Interviewer: Which surface of the target, a LUD domain-containing protein from bacteria, does this nanobody cover? Here are the starting sequences, each numbered sequentially rather than by an antibody scheme.

Target: MKPSEMFDPKWVDRFVKAAEAAAATVERIGRSPEALKSALVQAAGETEPVLLAEPDFLPPELFAPFRELSNVITHPDDKQLASVRIGVTDAFAGIARTGSVCVSISKNLGGSVSLFAREHIAVLDARSIVPRPRDLFSNHYFQRERLPENFVLITGPSATADMGELVRGVHGPGRVHILLII

Binder: QVQLVESGGGLVQAGGSLRLSCAASGNTRNVLVMGWYRQTPGSQRELVATIYVESGNFAGNTNYVDSVKGRFTISGDNAKNTVYLQMSSLKPEDTAVYYCNLAKSSDDGTTIRRYWGQGTQVTVSS

Here is the predicted structure of the unmutated complex.
């Protein structure tokens, strides 16, 4: 994996501080399928159904051990979409200044999880953290990462409450947990 | 909701100049950045230049790919919701379809969507 020209390890620390200030939780994990499975099981539990959106930006093999668990749903029906409390997506970027994770909005499950799940677990590569939202549009990021045509910035429940309770009541999860791959 | 119309492409000799225009219409609130990309057959689109919006104006920072620095200039006209790419000292390797791109946020700032124009052909003959 190539780091972006704008990547700087100090943005990781700023991102974590901003995300926690916005009432998200952050756990740093190693880059392995086993580390990701362990962290997802610890965050989501082992008995409740969990929606897993197919990763758009992270290698699918990182999710393979977790995908094989009996409580993980990758092709939900309408009833499951309406009732399942916990959803997992990847994120293509994080914003250091605000602590936001950037998740593609599409017609696939990822858009549904990010908009409708009561608990959202986002898996983010620390090398995809940029300083500000505008930095998503830099030459190096655009060319390398294939910036999504539609996406949401999720800034913990506390940040949405600061913008008004109307925003929280319409969209966004009640809990945001970030698994940050170092 | 946003339409982008490029114009100004054409055939030009090496060393010549062209000015591309991209007019944005529709819901142009909350624009974050506009830019120009180019694509040759068999390749991915590559960024050429961007201009950021600061306080509602095209007075923000600009960014260029190294191969066009000093030759191309991006600028904007707020009143017309239009950005321009002034291309000078054109080389045959600048031959491509040039696409305008616009990114804007929703009113609550939670969603970003990008829009593309149809493209305009630039051909630089040696």
């Amino acid at each position: 994996m190539k780091p972006s020209e704008m990547f700087d390890p100090k943005w990781v620390d700023r991102f974590v501080k901003a995300a926690e200030a916005a009432a998200a939780t952050v756990e740093r994990i190693g880059r392995s399928p086993e580390a990701l499975k362990s962290a997802l099981v610890q965050a989501a539990g082992e008995t409740e159904p969990v929606l897993l959106a197919e990763p758009d930006f992270l290698p699918p093999e990182l999710f393979a051990p977790f995908r094989e668990l009996s409580n993980v749903i990758t092709h939900p029906d309408d009833k499951q979409l309406a009732s399942v409390r916990i959803g997992v997506t990847d994120a293509f970027a994080g914003i250091a200044r605000t602590g936001s994770v950037c998740v593609s909005i599409s017609k696939n499950l990822g858009g549904s999880v990010s908009l409708f799940a009561r608990e959202h677990i986002a898996v983010l590569d620390a090398r995809s953290i940029v300083p500000r939202p505008r930095d998503l549009f830099s030459n190096h990021y655009f060319q390398r990462e294939r910036l999504p045509e539609n996406f949401v910035l999720i800034t913990g429940p506390s940040a949405t409450a600061d913008m008004g309770e109307l925003v929280r009541g319409v969209h966004g999860p009640g809990r945001v947990h970030i698994l940050l791959i170092i | 909701q946003v339409q982008l119309v490029e114009s100004g492409g054409g055939l030009v000799q090496a060393g010549g100049s062209l000015r591309l225009s991209c007019a944005a219409s529709g819901n142009t609130r909350n624009v974050l950045v506009m830019g120009w990309y180019r694509q040759t057959p068999g390749s991915q689109r590559e960024l050429v230049a961007t201009i950021y919006v600061e306080s509602g104006n095209f007075a923000g920072n600009t960014n260029y790919v190294d191969s066009v620095k000093g030759r191309f200039t991006i600028s904007g006209d707020n009143a017309k919701n239009t950005v321009y790419l002034q291309m000078s000292s054109l080389k045959p390797e600048d031959t491509a379809v040039y696409y305008c791109n616009l990114a804007k946020s929703s009113d609550d700032g939670t969603t970003i969507r990008r829009y593309w124009g149809q493209g305009t052909q630039v051909t630089v003959s040696s």

Designer: It covers a helix bearing Arg134 and Phe137, the following loop with Leu147 and Glu149, and a strand from Asn150 to Leu153. The binder's CDR1 and CDR2 meet the helix, while CDR3 runs along the strand. All structures and binding outcomes here are computed and may be mistaken. Each step is compared with the baseline, the best design so far.

Interviewer: The binder's Tyr52 rests against target Arg134. Its Arg114 forms a salt bridge with target Glu149, and packs against and hydrogen-bonds to both that residue and Leu147. Tell me if Tyr52Ala with Arg114Asn compromises binding.

Designer: Yes, predicted binding is severely compromised, and no reliable pose emerges. Losing a ring and a positive charge probably strips support from both the helix and the loop, though the effects can't be separated.

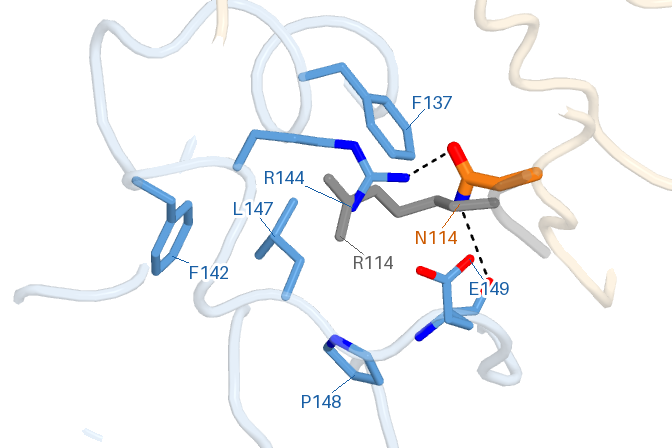
Arg114Asn near target Leu147 and Glu149, with the old side chain gray, the new one orange and target residues blue. Each close-up shows one of several predicted models, with close polar atoms joined by dashes; the discussion ignores those that don't recur across predictions.

Interviewer: Ile112 in CDR3 nestles against target Phe137, Phe151 and Leu153, and pairs backbones with Phe151. What's the verdict on Ile112Met?

Designer: Unfavourable, with weaker predicted binding. The binder's placement becomes uncertain. Methionine is also hydrophobic, but isoleucine's branched shape may better suit this cluster and the strand pairing.

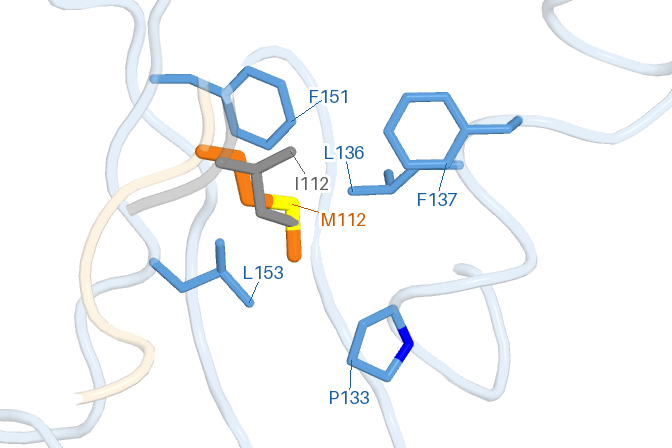
Ile112Met among target Phe137, Phe151 and Leu153.

Interviewer: Glu54 in CDR2 makes a salt bridge to target Arg134. Does Glu54Ala together with Ile112Met give a better binder?

Designer: No, a poorer one is predicted, again without a dependable pose. Alanine cannot pair charges, but the methionine is a setback by itself, so the salt bridge's worth stays unclear.

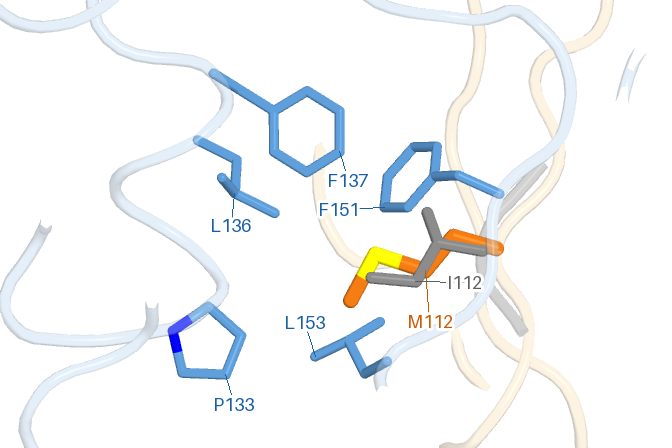
Ile112Met, from the double substitution, beside target Phe137 and Phe151.

Interviewer: Ala103 in CDR3 sits against target Phe137, and Tyr52 against Arg134. Evaluate Tyr52Trp with Ala103Phe.

Designer: It probably underperforms the baseline in the model, and its contacts can't be trusted. Both side chains grow, so either might crowd the helix.

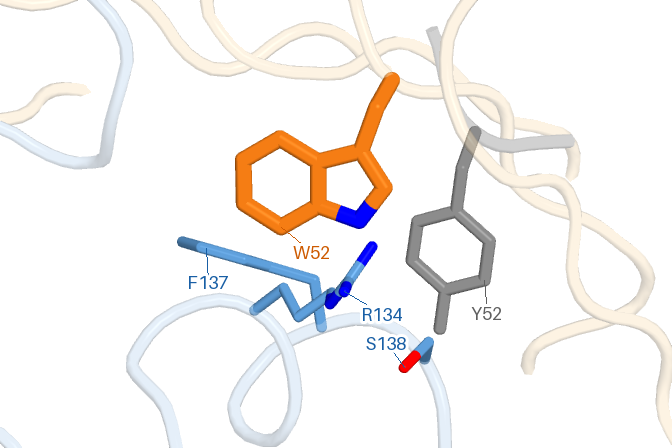
Tyr52Trp beside target Arg134 and Phe137.

Interviewer: Leu32 in CDR1 grazes target Phe137. In CDR3, Asp108 has no lasting contact and Thr110 pairs backbones with target Leu153. Can Leu32Ile, Asp108Gly and Thr110Ser together out-bind the baseline?

Designer: Yes, they are predicted to, and all three carry forward. Their contacts are unchanged, but the binder shifts, bringing its Gln44 against target Glu145. A more flexible CDR3 may settle more easily, though no single substitution can take the credit.

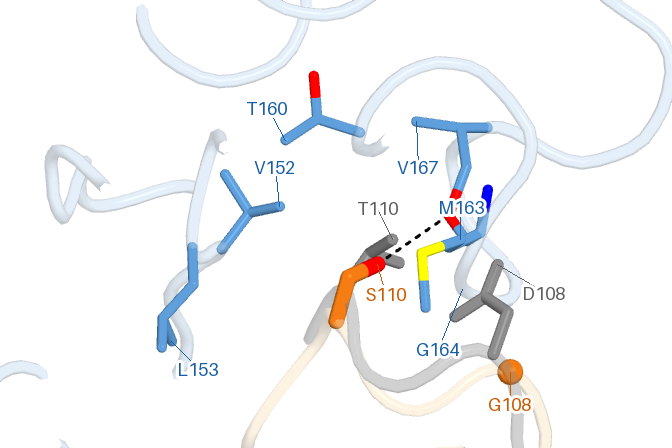
Thr110Ser and Asp108Gly near target Val152, Leu153 and Met163.

Interviewer: Tyr52 now lies against target Arg134 and Phe137 and hydrogen-bonds to the Arg134 backbone. Asp107 and Gly109 in CDR3 have no stable contacts. Tell me if Tyr52Gly, Asp107Leu and Gly109Ala compromise binding.

Designer: Yes, modelled binding weakens. None of the new residues holds the target. The binder moves, its Tyr37 reaching target Gln143 and its Arg114 reaching Phe137, while Gln44 leaves Glu145. The missing ring is a plausible cause, though it isn't isolated.

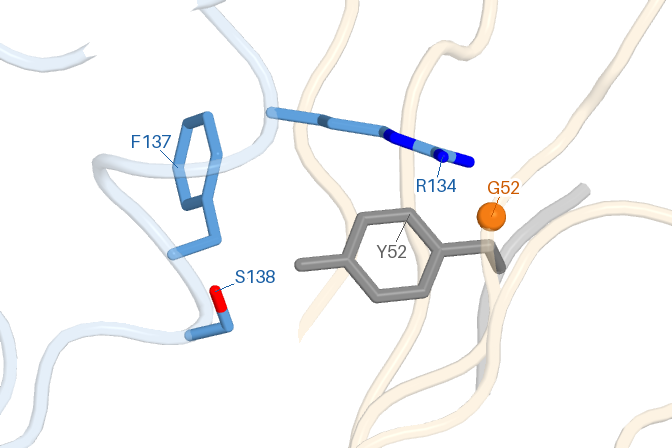
Tyr52Gly beside target Arg134 and Phe137.

Interviewer: Gly108 makes no regular contact, and Ser110 pairs with the target's Leu153 backbone. What's the verdict on Gly108Asp with Ser110Thr?

Designer: Strongly unfavourable, with much weaker predicted binding and no settled pose. These reversions leave only Leu32Ile, so the earlier gain seems to need Gly108, Ser110 or both.

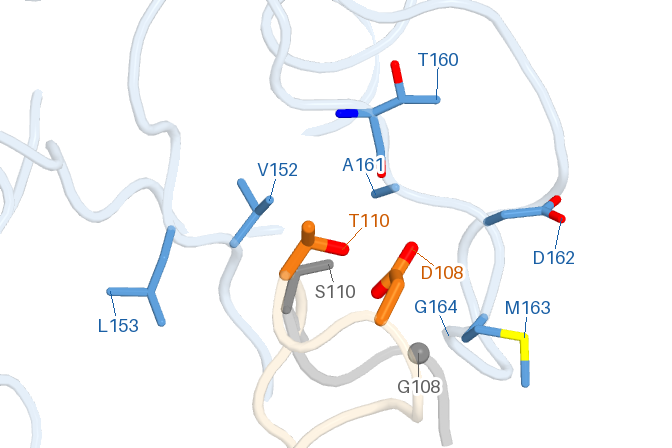
Ser110Thr and Gly108Asp near target Leu153, Asp162 and Met163.

Interviewer: Arg114 still grips target Leu147 and Glu149, including a backbone pairing with Glu149. Is the Arg114Pro version a better binder?

Designer: No, it's predicted to be far poorer, with no credible pose. Proline has neither a positive charge nor a backbone NH, so it likely undoes several interactions at once.

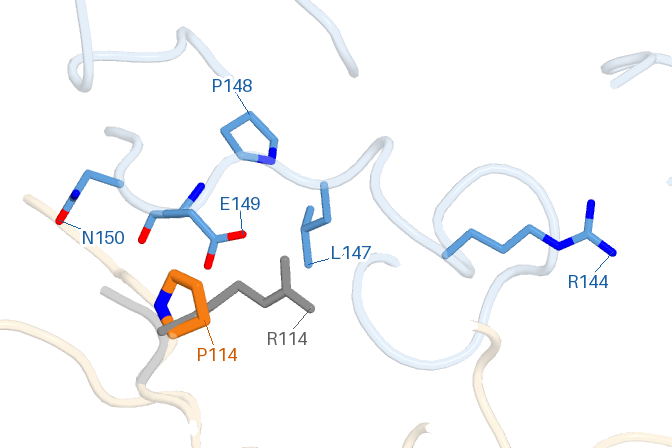
Arg114Pro near target Leu147 and Glu149, with the variant overlaid on the earlier design's pose.

Interviewer: Evaluate Tyr52Asn alone, replacing the ring that contacts target Arg134 and Phe137.

Designer: It's expected to underperform the baseline. The pose moves, and asparagine only brushes Arg134. A short polar side chain apparently cannot cover the arginine's stem and the phenylalanine as a ring does.

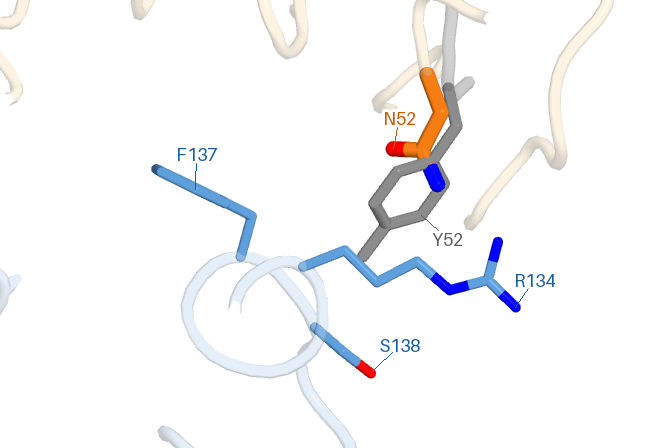
Tyr52Asn next to target Arg134 and Phe137.

Interviewer: Glu54 and Arg114 form salt bridges with target Arg134 and Glu149, respectively. Can Glu54Tyr with Arg114Leu out-bind the baseline?

Designer: No, the prediction falls far short, and the binder has no clear placement. Both replacements are uncharged, which suggests that charge pairing matters at one site or both.

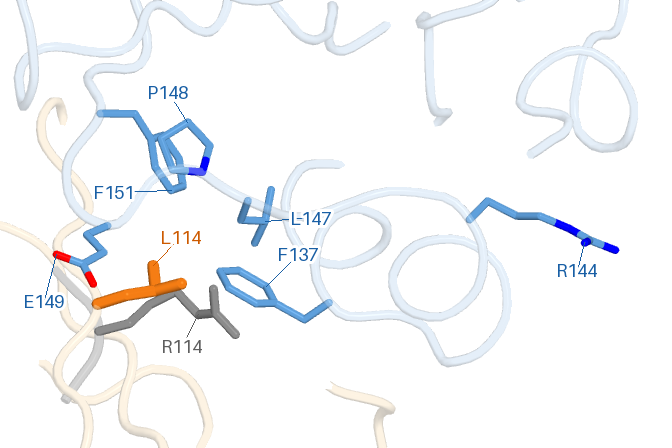
Arg114Leu near target Leu147 and Glu149.

Interviewer: Tyr52 offers the target helix both a ring and a hydrogen bond, while Ser106 in CDR3 has no persistent contact. Tell me if Tyr52Phe with Ser106Asn compromises binding.

Designer: It doesn't; predicted binding strengthens, and both join the baseline. Phe52 stays against target Arg134 and Phe137 without the hydrogen bond, so the ring seems to be what counts. Asn106 gains no hold, binder Gln44 leaves target Glu145, and Ile112 leaves Phe137. These contacts don't explain the improvement.

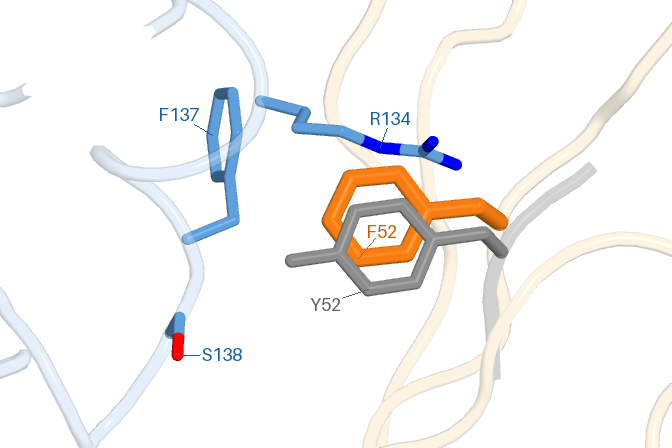
Tyr52Phe against target Arg134 and Phe137.

Interviewer: Phe52 covers target Arg134 and Phe137, and Ser110 pairs with Leu153. What's the verdict on Phe52Arg with Ser110Lys?

Designer: Very unfavourable, with far weaker computed binding. Lys110 keeps the backbone pairing, but Arg52 contacts only Arg134. The binder shifts, breaking Glu54's salt bridge and drawing its Tyr37 and Leu47 off target Arg144. Repulsion between Arg52 and Arg134 could be responsible, though the lysine may contribute.

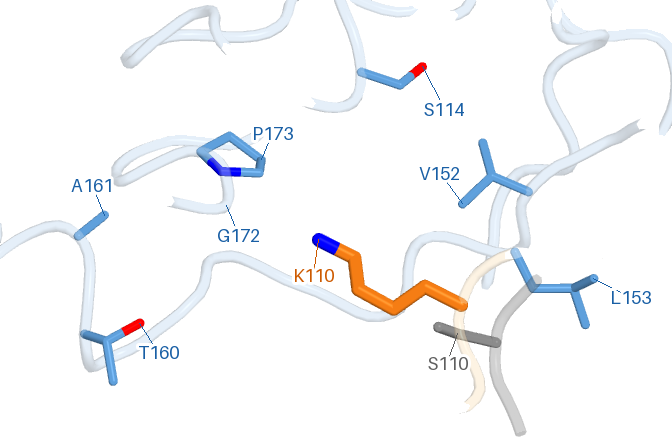
Ser110Lys near target Val152, Leu153 and Thr160.

Interviewer: Ala103 touches target Phe137. Does Ala103Ile make a better binder?

Designer: No, a much poorer one is predicted, and the pose is unreliable. There is probably little room beside Phe137, which also fits the earlier result involving phenylalanine here.

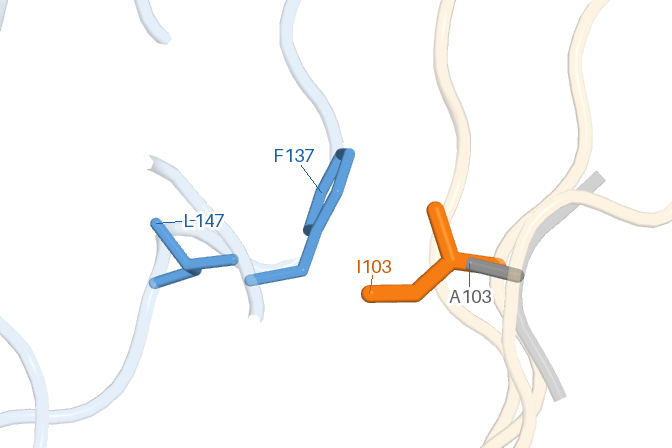
Ala103Ile near target Phe137 and Leu147.

Interviewer: Val33 in CDR1 leans on target Phe137, Arg113 on Asn150, and Arg114 holds Leu147 and Glu149. Evaluate Val33Lys, Arg113Asn and Arg114Trp together.

Designer: The model puts it far below the baseline, with no convincing pose. Placing a charge against Phe137 and removing the partner of Glu149 could each be costly, but the blame can't be apportioned.

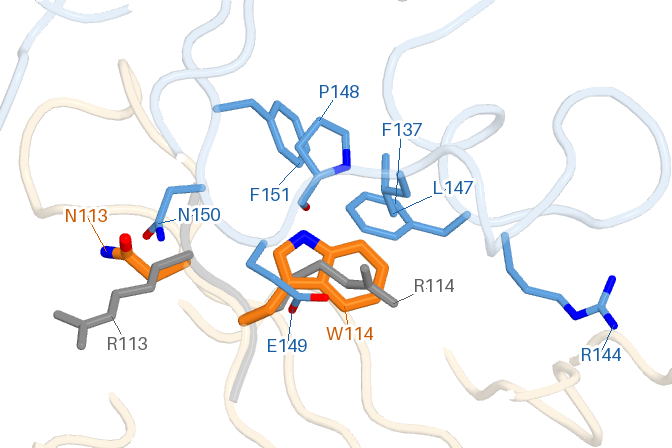
Arg114Trp and Arg113Asn near target Glu149 and Asn150, with the variant overlaid on the earlier design's pose.

Interviewer: Thr111 in CDR3 lightly touches target Ile105, Phe151 and Val152. Can Thr111Val out-bind the baseline?

Designer: Yes, according to the prediction, and it becomes the baseline. Valine makes the same light contacts, while binder Tyr37 and Leu47 leave target Arg144. Trading a hydroxyl for a methyl keeps the shape and may suit these hydrophobic neighbours better.

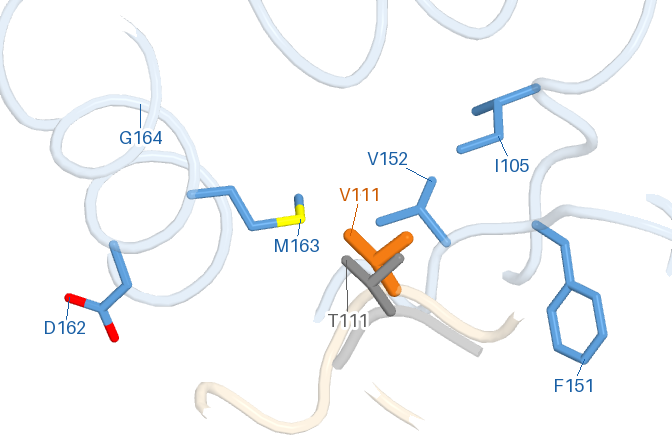
Thr111Val near target Ile105, Phe151 and Val152.

Interviewer: Gly109 just reaches target Leu153. Tell me if Gly109Ser compromises binding.

Designer: Yes, predicted binding is weaker. Serine loses that contact and the pose changes, although binder Val111 now presses on target Ile105. The loop may need a backbone shape that glycine adopts more easily, consistent with the earlier variant carrying alanine here.

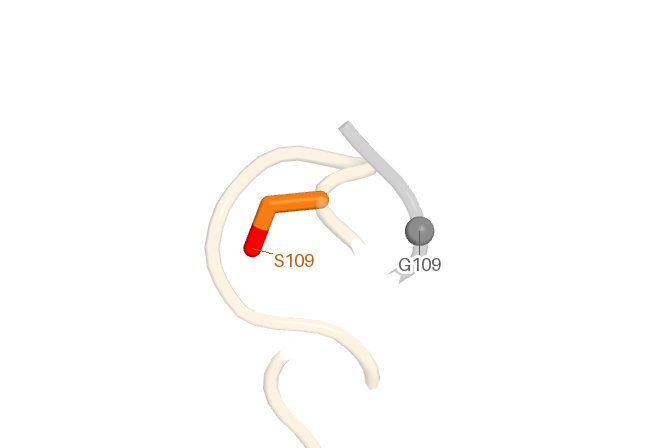
Gly109Ser, with no target residue close enough to be drawn.

Interviewer: Which design is best overall?

Designer: The one carrying Leu32Ile, Tyr52Phe, Ser106Asn, Asp108Gly, Thr110Ser and Thr111Val. It is predicted to bind far better than the start, and its interface is modelled with confidence.

Its sequence is: QVQLVESGGGLVQAGGSLRLSCAASGNTRNVIVMGWYRQTPGSQRELVATIFVESGNFAGNTNYVDSVKGRFTISGDNAKNTVYLQMSSLKPEDTAVYYCNLAKSNDGGSVIRRYWGQGTQVTVSS

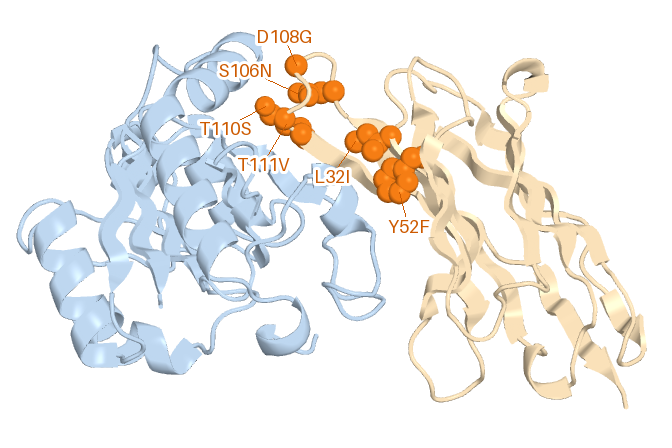
The whole final complex, with the target pale blue, the binder pale orange and side chains that differ from the start as orange spheres.

Interviewer: So what does this target want from a binder?

Designer: Around target Phe137, the predictions favour compact hydrophobic side chains, binder Val33 and Ala103, plus a six-membered ring at 52 that also covers Arg134. Along the target strand, they favour backbone pairing through Ser110 and Ile112, with branched hydrophobic residues at 111 and 112 and glycines at 108 and 109.

They also favour keeping binder Arg114 opposite target Glu149, where Trp116 adds a hydrogen bond. The best design retains Glu54 opposite Arg134 and Arg113 against Asn150, though neither is tested alone. The changes they argue against are bulk at 103, methionine at 112, a small or positively charged residue at 52, and the loss of Arg114.